# Reading a nanobody's interface with KhpA

The target is KhpA, an RNA-binding protein from Acidobacteriota, or possibly one domain of it.

Target sequence: MKEAVELILKKLVREADAVDVREIERDRSTTVIEVRVAQTDVGKVIGRQGRTVKALRSLLHAAGQKHNRRYVLDIVEE

Starting nanobody: EVQVVESGGGLVQPGGSLRLSCAASGFESSSTIIYIAWYRQAPGNQHERVAIIYSDGYTRYRDSVKGRFTISRDNAKNTGYLQMNSLKSEDTAVYYCATLFQDEDEPGGFDKYWGQGTQVTVSS

The predicted pose of the binder on its target:
Amino acid sequence: MKEAVELILKKLVREADAVDVREIERDRSTTVIEVRVAQTDVGKVIGRQGRTVKALRSLLHAAGQKHNRRYVLDIVEE
Amino acid sequence: EVQVVESGGGLVQPGGSLRLSCAASGFESSSTIIYIAWYRQAPGNQHERVAIIYSDGYTRYRDSVKGRFTISRDNAKNTGYLQMNSLKSEDTAVYYCATLFQDEDEPGGFDKYWGQGTQVTVSS
């Protein structure tokens, strides 16, 4: 999953080289997708009215249902 | 100018409860609060995010506070709350409210504001 999220974010942000996506297994069924981007790009990941981050959460939820896993998106800011 | 003010801190015994408030004001009517987040910092430690709530009600919690803390927001009052139950000594810190604003009149107009902090002390 991190590779798909990383690809999407690199298309959304200005500073693609600052995109860092990590998969952290919390337990057997839950994986946290930690996202770091340049501070000036945080707004692009969130999107107007939070619509972009909500869409990313929905995508990860759908992928989790198909793969019998729970993916949780977390945007990490300094 | 935008102001963010925390309140509700204090001294409480272990197992006690506190409710923190985060009131935002001074922003334009075209601006919306995208999220309200609570951070805390104990002396000698880095800031850590305790909880976050987005405008659509989506929440995330730090593992160490799950089941004890509840974040909420009142959009009509532009105010966020952190209900802290079953407090432990390790919850002692200065608690900071952070808000992310979107300015609908400017492309990419997201601004983050911090309050001054409110002390929470859990001690017997």

Numbering runs sequentially along each chain, with no antibody scheme. The target site spans helical residues such as G43, I46 and R57, a loop from G47 to G50, strands carrying R26 and R70 to I75, and E77 in the tail.

All structures and binding outcomes here are computer predictions, and none has been measured. Each round ranks a variant against the baseline, the best design so far. Replacements are always in the binder, and target residues are labelled as such.

## The CDR loops

Round 1 tries F110N in CDR3, where phenylalanine rests against target G43 and G47. Does this leave affinity intact?

Prediction: No, computed affinity drops sharply. No reliable bound structure emerges, so there are no contacts to explain the loss.

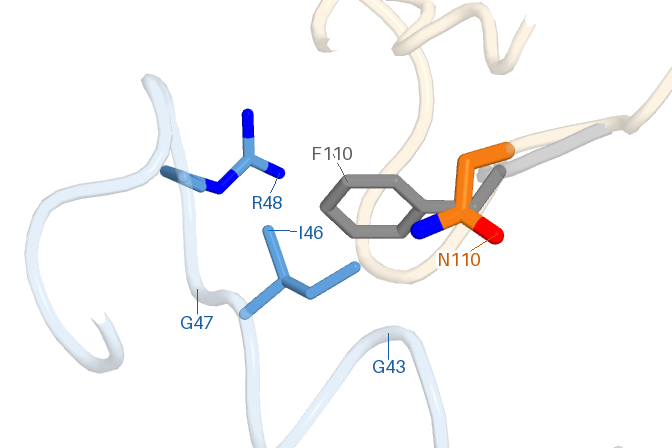
F110N overlaid on the earlier pose, with the old side chain gray, the new one orange, and target G43, I46, G47 and R48 blue. These views use one predicted model apiece and draw its polar contacts as dashes; the text goes by what most predictions agree on, which may be fewer bonds.

Round 2 tries E104Y in CDR3. The glutamate meets target R48 through a salt bridge and a backbone hydrogen bond. Would this give a better binder?

Prediction: No, a roughly equivalent one is expected, and E104 stays. Tyrosine keeps the backbone bond, which suggests the lost salt bridge contributes little.

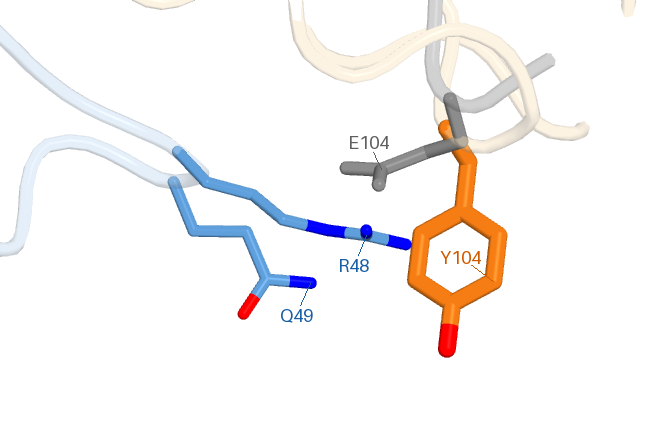
E104Y beside target R48 and Q49.

Round 3 tries Y54I in CDR2, where tyrosine only grazes target R57 and I75. Does this strengthen or weaken binding?

Prediction: It greatly weakens modelled binding, leaving the binder's placement uncertain. Such light contacts do not explain the effect; the ring may help shape the binder itself.

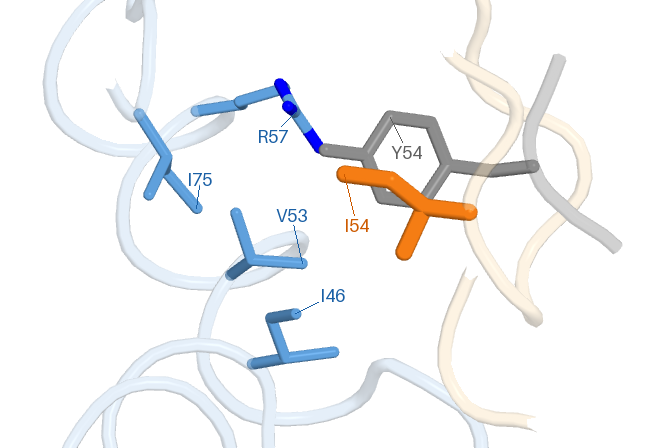
Y54I near target I46, V53, R57 and I75.

Round 4 tries Y35N in CDR1. This tyrosine lies against target I46 and E77 and hydrogen-bonds to the latter. Does the binder become less sticky?

Prediction: Yes, it is predicted to be far less sticky, with no dependable pose. Asparagine can form hydrogen bonds but probably lacks the ring's reach and packing surface.

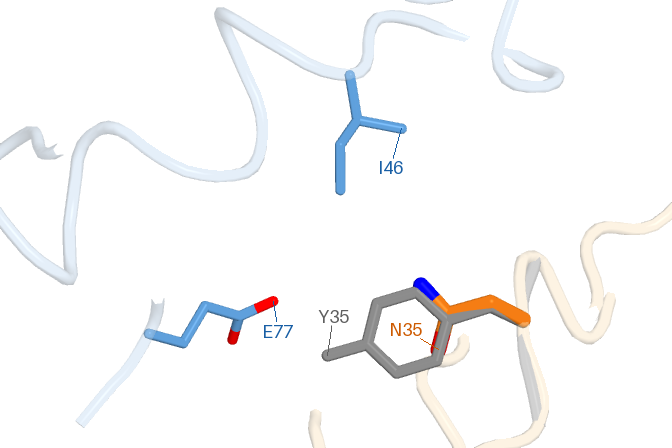
Y35N overlaid on the earlier pose, with target I46 and E77.

## Around CDR2 and the target's strands

Round 5 tries R60I. The arginine touches target V72 and sits near another positive charge, target R26. Will the target be bound less tightly?

Prediction: No, much more tightly in the model, and R60I joins the baseline. Isoleucine nestles against target V72 and D74, while binder D63 gains packing against target R26, and binder F110 against target I46. Trading repulsion for a compact nonpolar contact probably helps, even though binder K66 now approaches positive target R70.

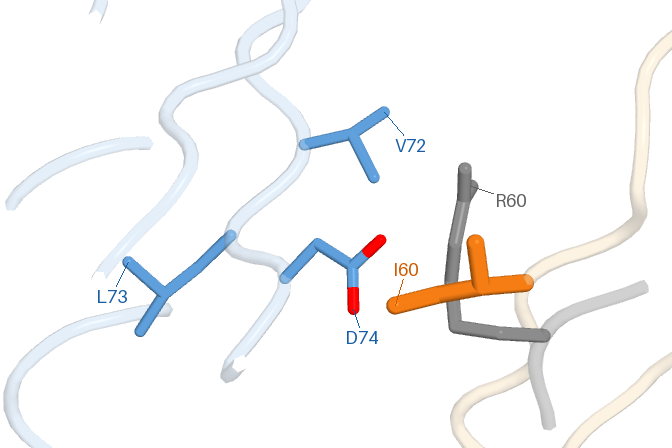
R60I beside target V72, L73 and D74.

Round 6 tries I34E+Y58A+I60F. In the baseline, I34 touches target Q49, and I60 covers target V72 and D74. Binder Y58 leans on target R57 and hydrogen-bonds to the backbone of target L73. Does affinity survive intact?

Prediction: No, predicted affinity falls steeply. The binder shifts, with E34 meeting target I46, A58 holding no stable contact, and F60 spreading over target V32 and V72 to D74. New hydrogen bonds to target D74 and I75 do not compensate, and no single replacement can be blamed.

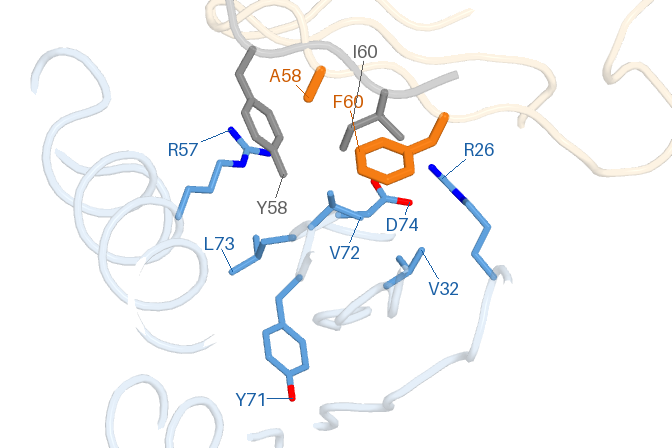
I60F and Y58A with target V32, R57 and V72 to D74.

Round 7 tries Y58D alone, replacing the ring that links target R57 and L73. Would you get a better binder?

Prediction: No, a far worse one is expected. Aspartate touches target R57 and forms a salt bridge with it, but the bond to target L73 disappears. Charge pairing seems a poor substitute for tyrosine's reach to the strand.

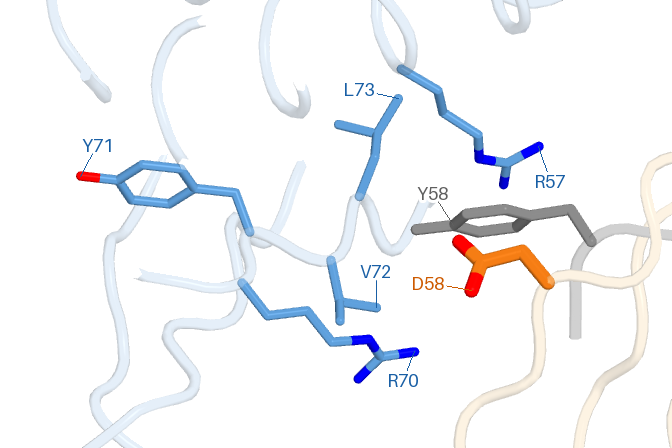
Y58D with target R57 and R70 to L73.

Round 8 tries D56Y+Y58E+F110T. Binder D56 brushes target K54, Y58 links target R57 and L73, and F110 lies on target G43 and I46. Is binding strengthened or weakened?

Prediction: Computed binding is much weaker. In a shifted pose, Y56 covers target V53, K54 and R57, E58 pairs with target R57, and T110 skims target Q39 and G43. The lost bond to target L73 may matter again, but these effects cannot be separated.

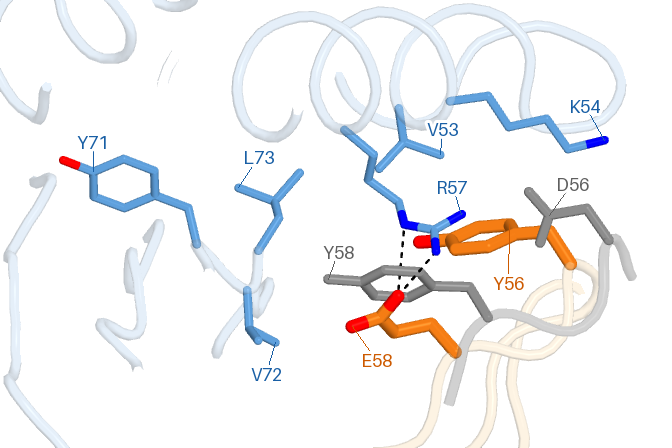
Y58E and D56Y near target V53, K54, R57 and L73.

Round 9 tries Y35G+Y54N+D56G. Binder Y35 bonds to target E77, Y54 now rests on target R57, and D56 lightly meets target K54. Does the binder lose stickiness?

Prediction: Yes, the expected loss is large, and no credible complex forms. Removing both rings plausibly costs packing, while the glycines may loosen the loops.

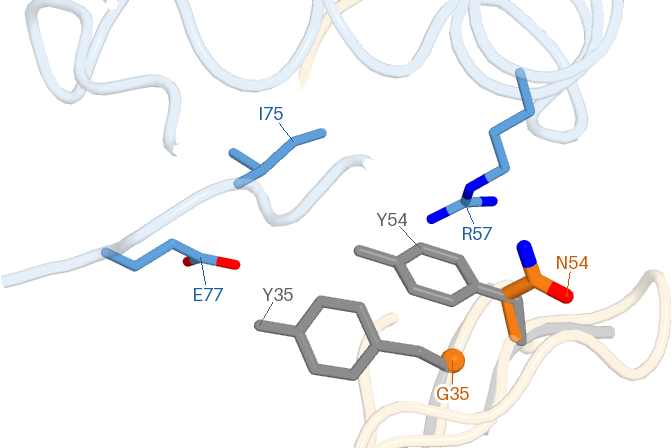
Y54N and Y35G overlaid on the earlier pose, with target R57, I75 and E77.

Round 10 tries Y58H, putting a smaller ring where tyrosine contacts target R57 and L73. Is the target held less tightly?

Prediction: Yes, the modelled hold is weaker. Histidine lies against target R57 and hydrogen-bonds to it, but misses target L73. The penalty is milder than with aspartate, perhaps because a ring preserves some of the fit.

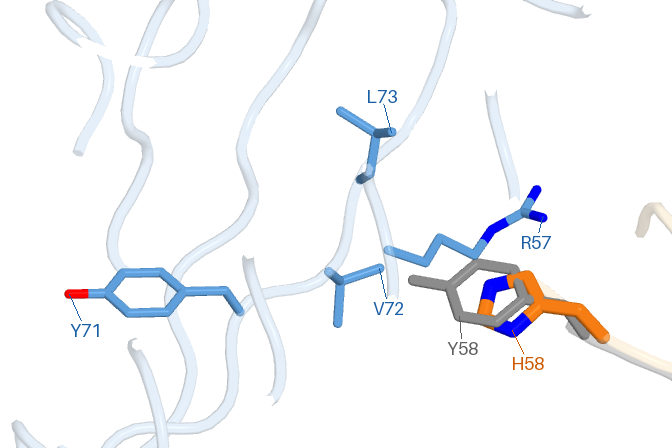
Y58H with target R57 and Y71 to L73.

## CDR3, CDR2 and the target's helices

Round 11 tries F110E, putting an acid where the ring covers target G43 and I46. Is affinity left unchanged?

Prediction: No, computed affinity increases, and F110E enters the baseline. Glutamate only brushes target G43, while binder Q102 gains a hydrogen bond to the backbone of target G47, and binder K66 nears positive target R26. CDR3 may settle more favorably, but the contacts do not explain why glutamate and asparagine, tried on different baselines, fare so differently.

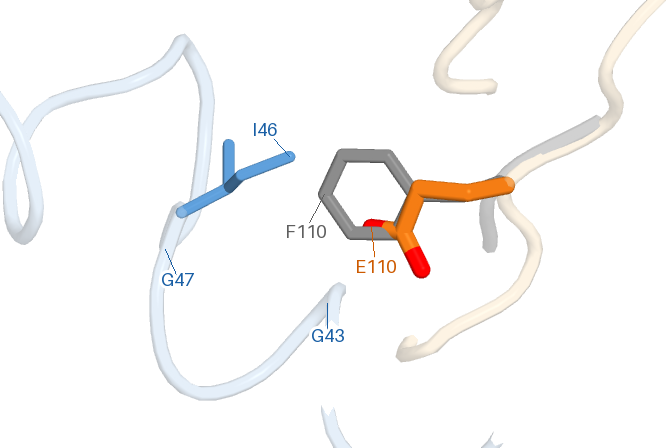
F110E beside target G43, I46 and G47.

Round 12 tries Y54Q, exchanging the ring against target R57 for a flexible amide. Would this make a better binder?

Prediction: No, it is predicted to be much worse, with no trustworthy pose. Since both isoleucine and glutamine fare badly here, tyrosine's flat shape probably matters.

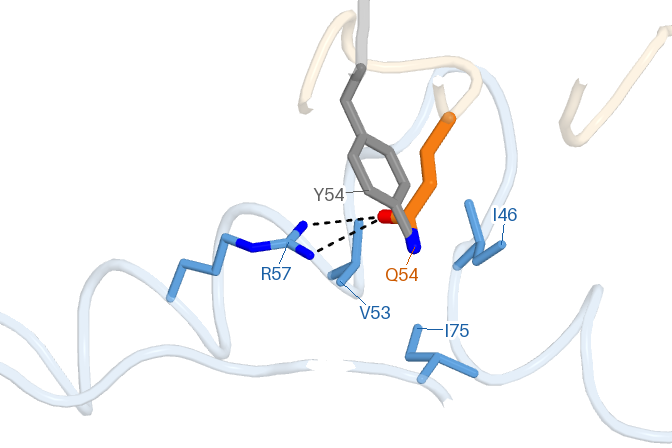
Y54Q near target I46, V53, R57 and I75.

Round 13 tries L100I+P107N+E110Q. The old residues make only glancing contact with target I46, R48 and G43, respectively. Does binding grow stronger or weaker?

Prediction: Far weaker in the model, which cannot place the binder reliably. A change in CDR3's shape is possible, but the contacts identify no cause.

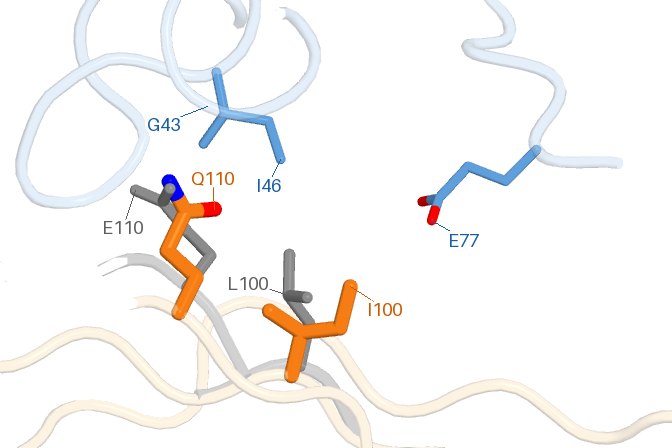
E110Q and L100I overlaid on the earlier pose, with target G43, I46 and E77.

Round 14 tries Y54W+Y58Q+Q102L. Both tyrosines lean on target R57, and Y58 bonds to target L73. Binder Q102 touches target R48 and bonds to the backbone of target G47 and Q49. Is this variant less sticky?

Prediction: Yes, expected stickiness plunges, and the pose is unresolved. Leucine cannot make glutamine's side-chain hydrogen bonds, though either tyrosine replacement could also account for the loss.

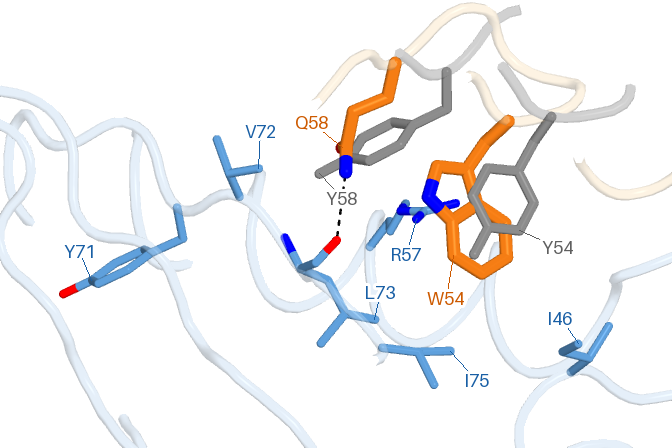
Y58Q and Y54W near target I46, R57, L73 and I75.

Round 15 tries G108D+G109K+E110V. Neither glycine has a lasting target contact, and E110 skims target G43. Will the grip on the target loosen?

Prediction: No, the predicted grip tightens, and all three replacements join the baseline. Binder D108 packs against target K44 and forms a salt bridge with it, V110 fits against target V42 and G43, and K109 finds no steady partner. Charge pairing, packing and a stiffer loop may each contribute.

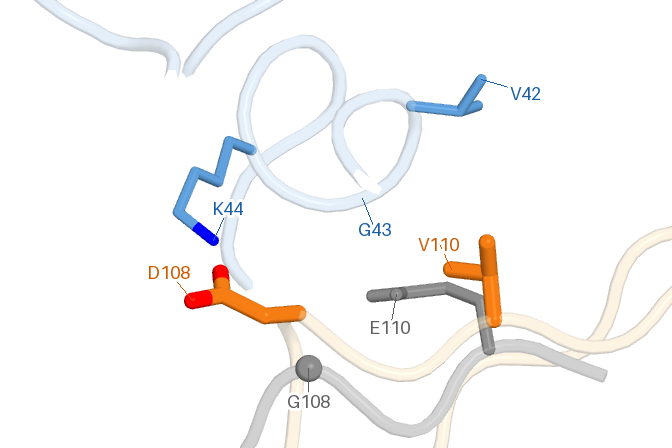
E110V and G108D with target V42, G43 and K44.

Round 16 tries D56M+P107D+V110W. Binder D56 grazes target K54, P107 rests on target R48, and V110 meets target V42 and G43. Does affinity hold?

Prediction: No, modelled affinity drops heavily. Binder M56 reaches target G50 and V53, D107 forms a salt bridge with target R48, and W110 touches target G43. The binder shifts, parting Y54 from target R57 and I60 from target V72, which may outweigh the new contacts.

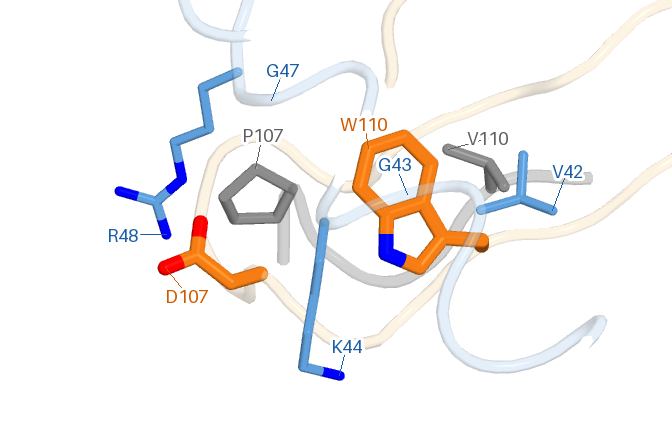
V110W and P107D near target V42, G43, K44 and R48.

## The whole interface

The best design is the round 15 variant, carrying R60I+G108D+G109K+F110V relative to the start. Its predicted binding is far better than the start's, and its interface is modelled with confidence.

Final sequence: EVQVVESGGGLVQPGGSLRLSCAASGFESSSTIIYIAWYRQAPGNQHERVAIIYSDGYTIYRDSVKGRFTISRDNAKNTGYLQMNSLKSEDTAVYYCATLFQDEDEPDKVDKYWGQGTQVTVSS

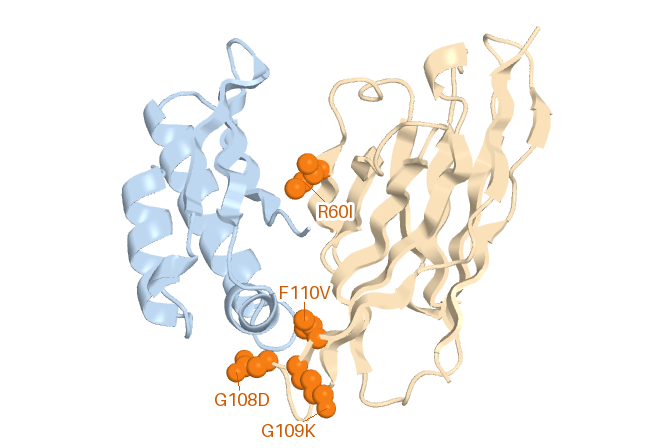
The final complex, with the target pale blue, the binder pale orange and side chains that differ from the start as orange spheres.

Along the target's strands, the predictions favor nonpolar isoleucine over arginine at binder position 60, with binder R49 and D63 pairing with target D74 and R26. They favor keeping three tyrosines: Y35 to bond with target E77, Y54 to lie against target R57, and Y58 to link that arginine with the backbone of target L73.

In CDR3, the favored design uses polar Q102 to bond with the target loop's backbone, acidic D108 opposite target K44, and basic K112 opposite target E77. Compact V110 sits by target G43, although it and D108 are supported only as part of a combined change. Position 104 tolerates tyrosine, apparently because its backbone does the work.

The predictions discourage replacing those three tyrosines, putting asparagine at 110, or giving up the backbone hydrogen bond from position 58 for a salt bridge.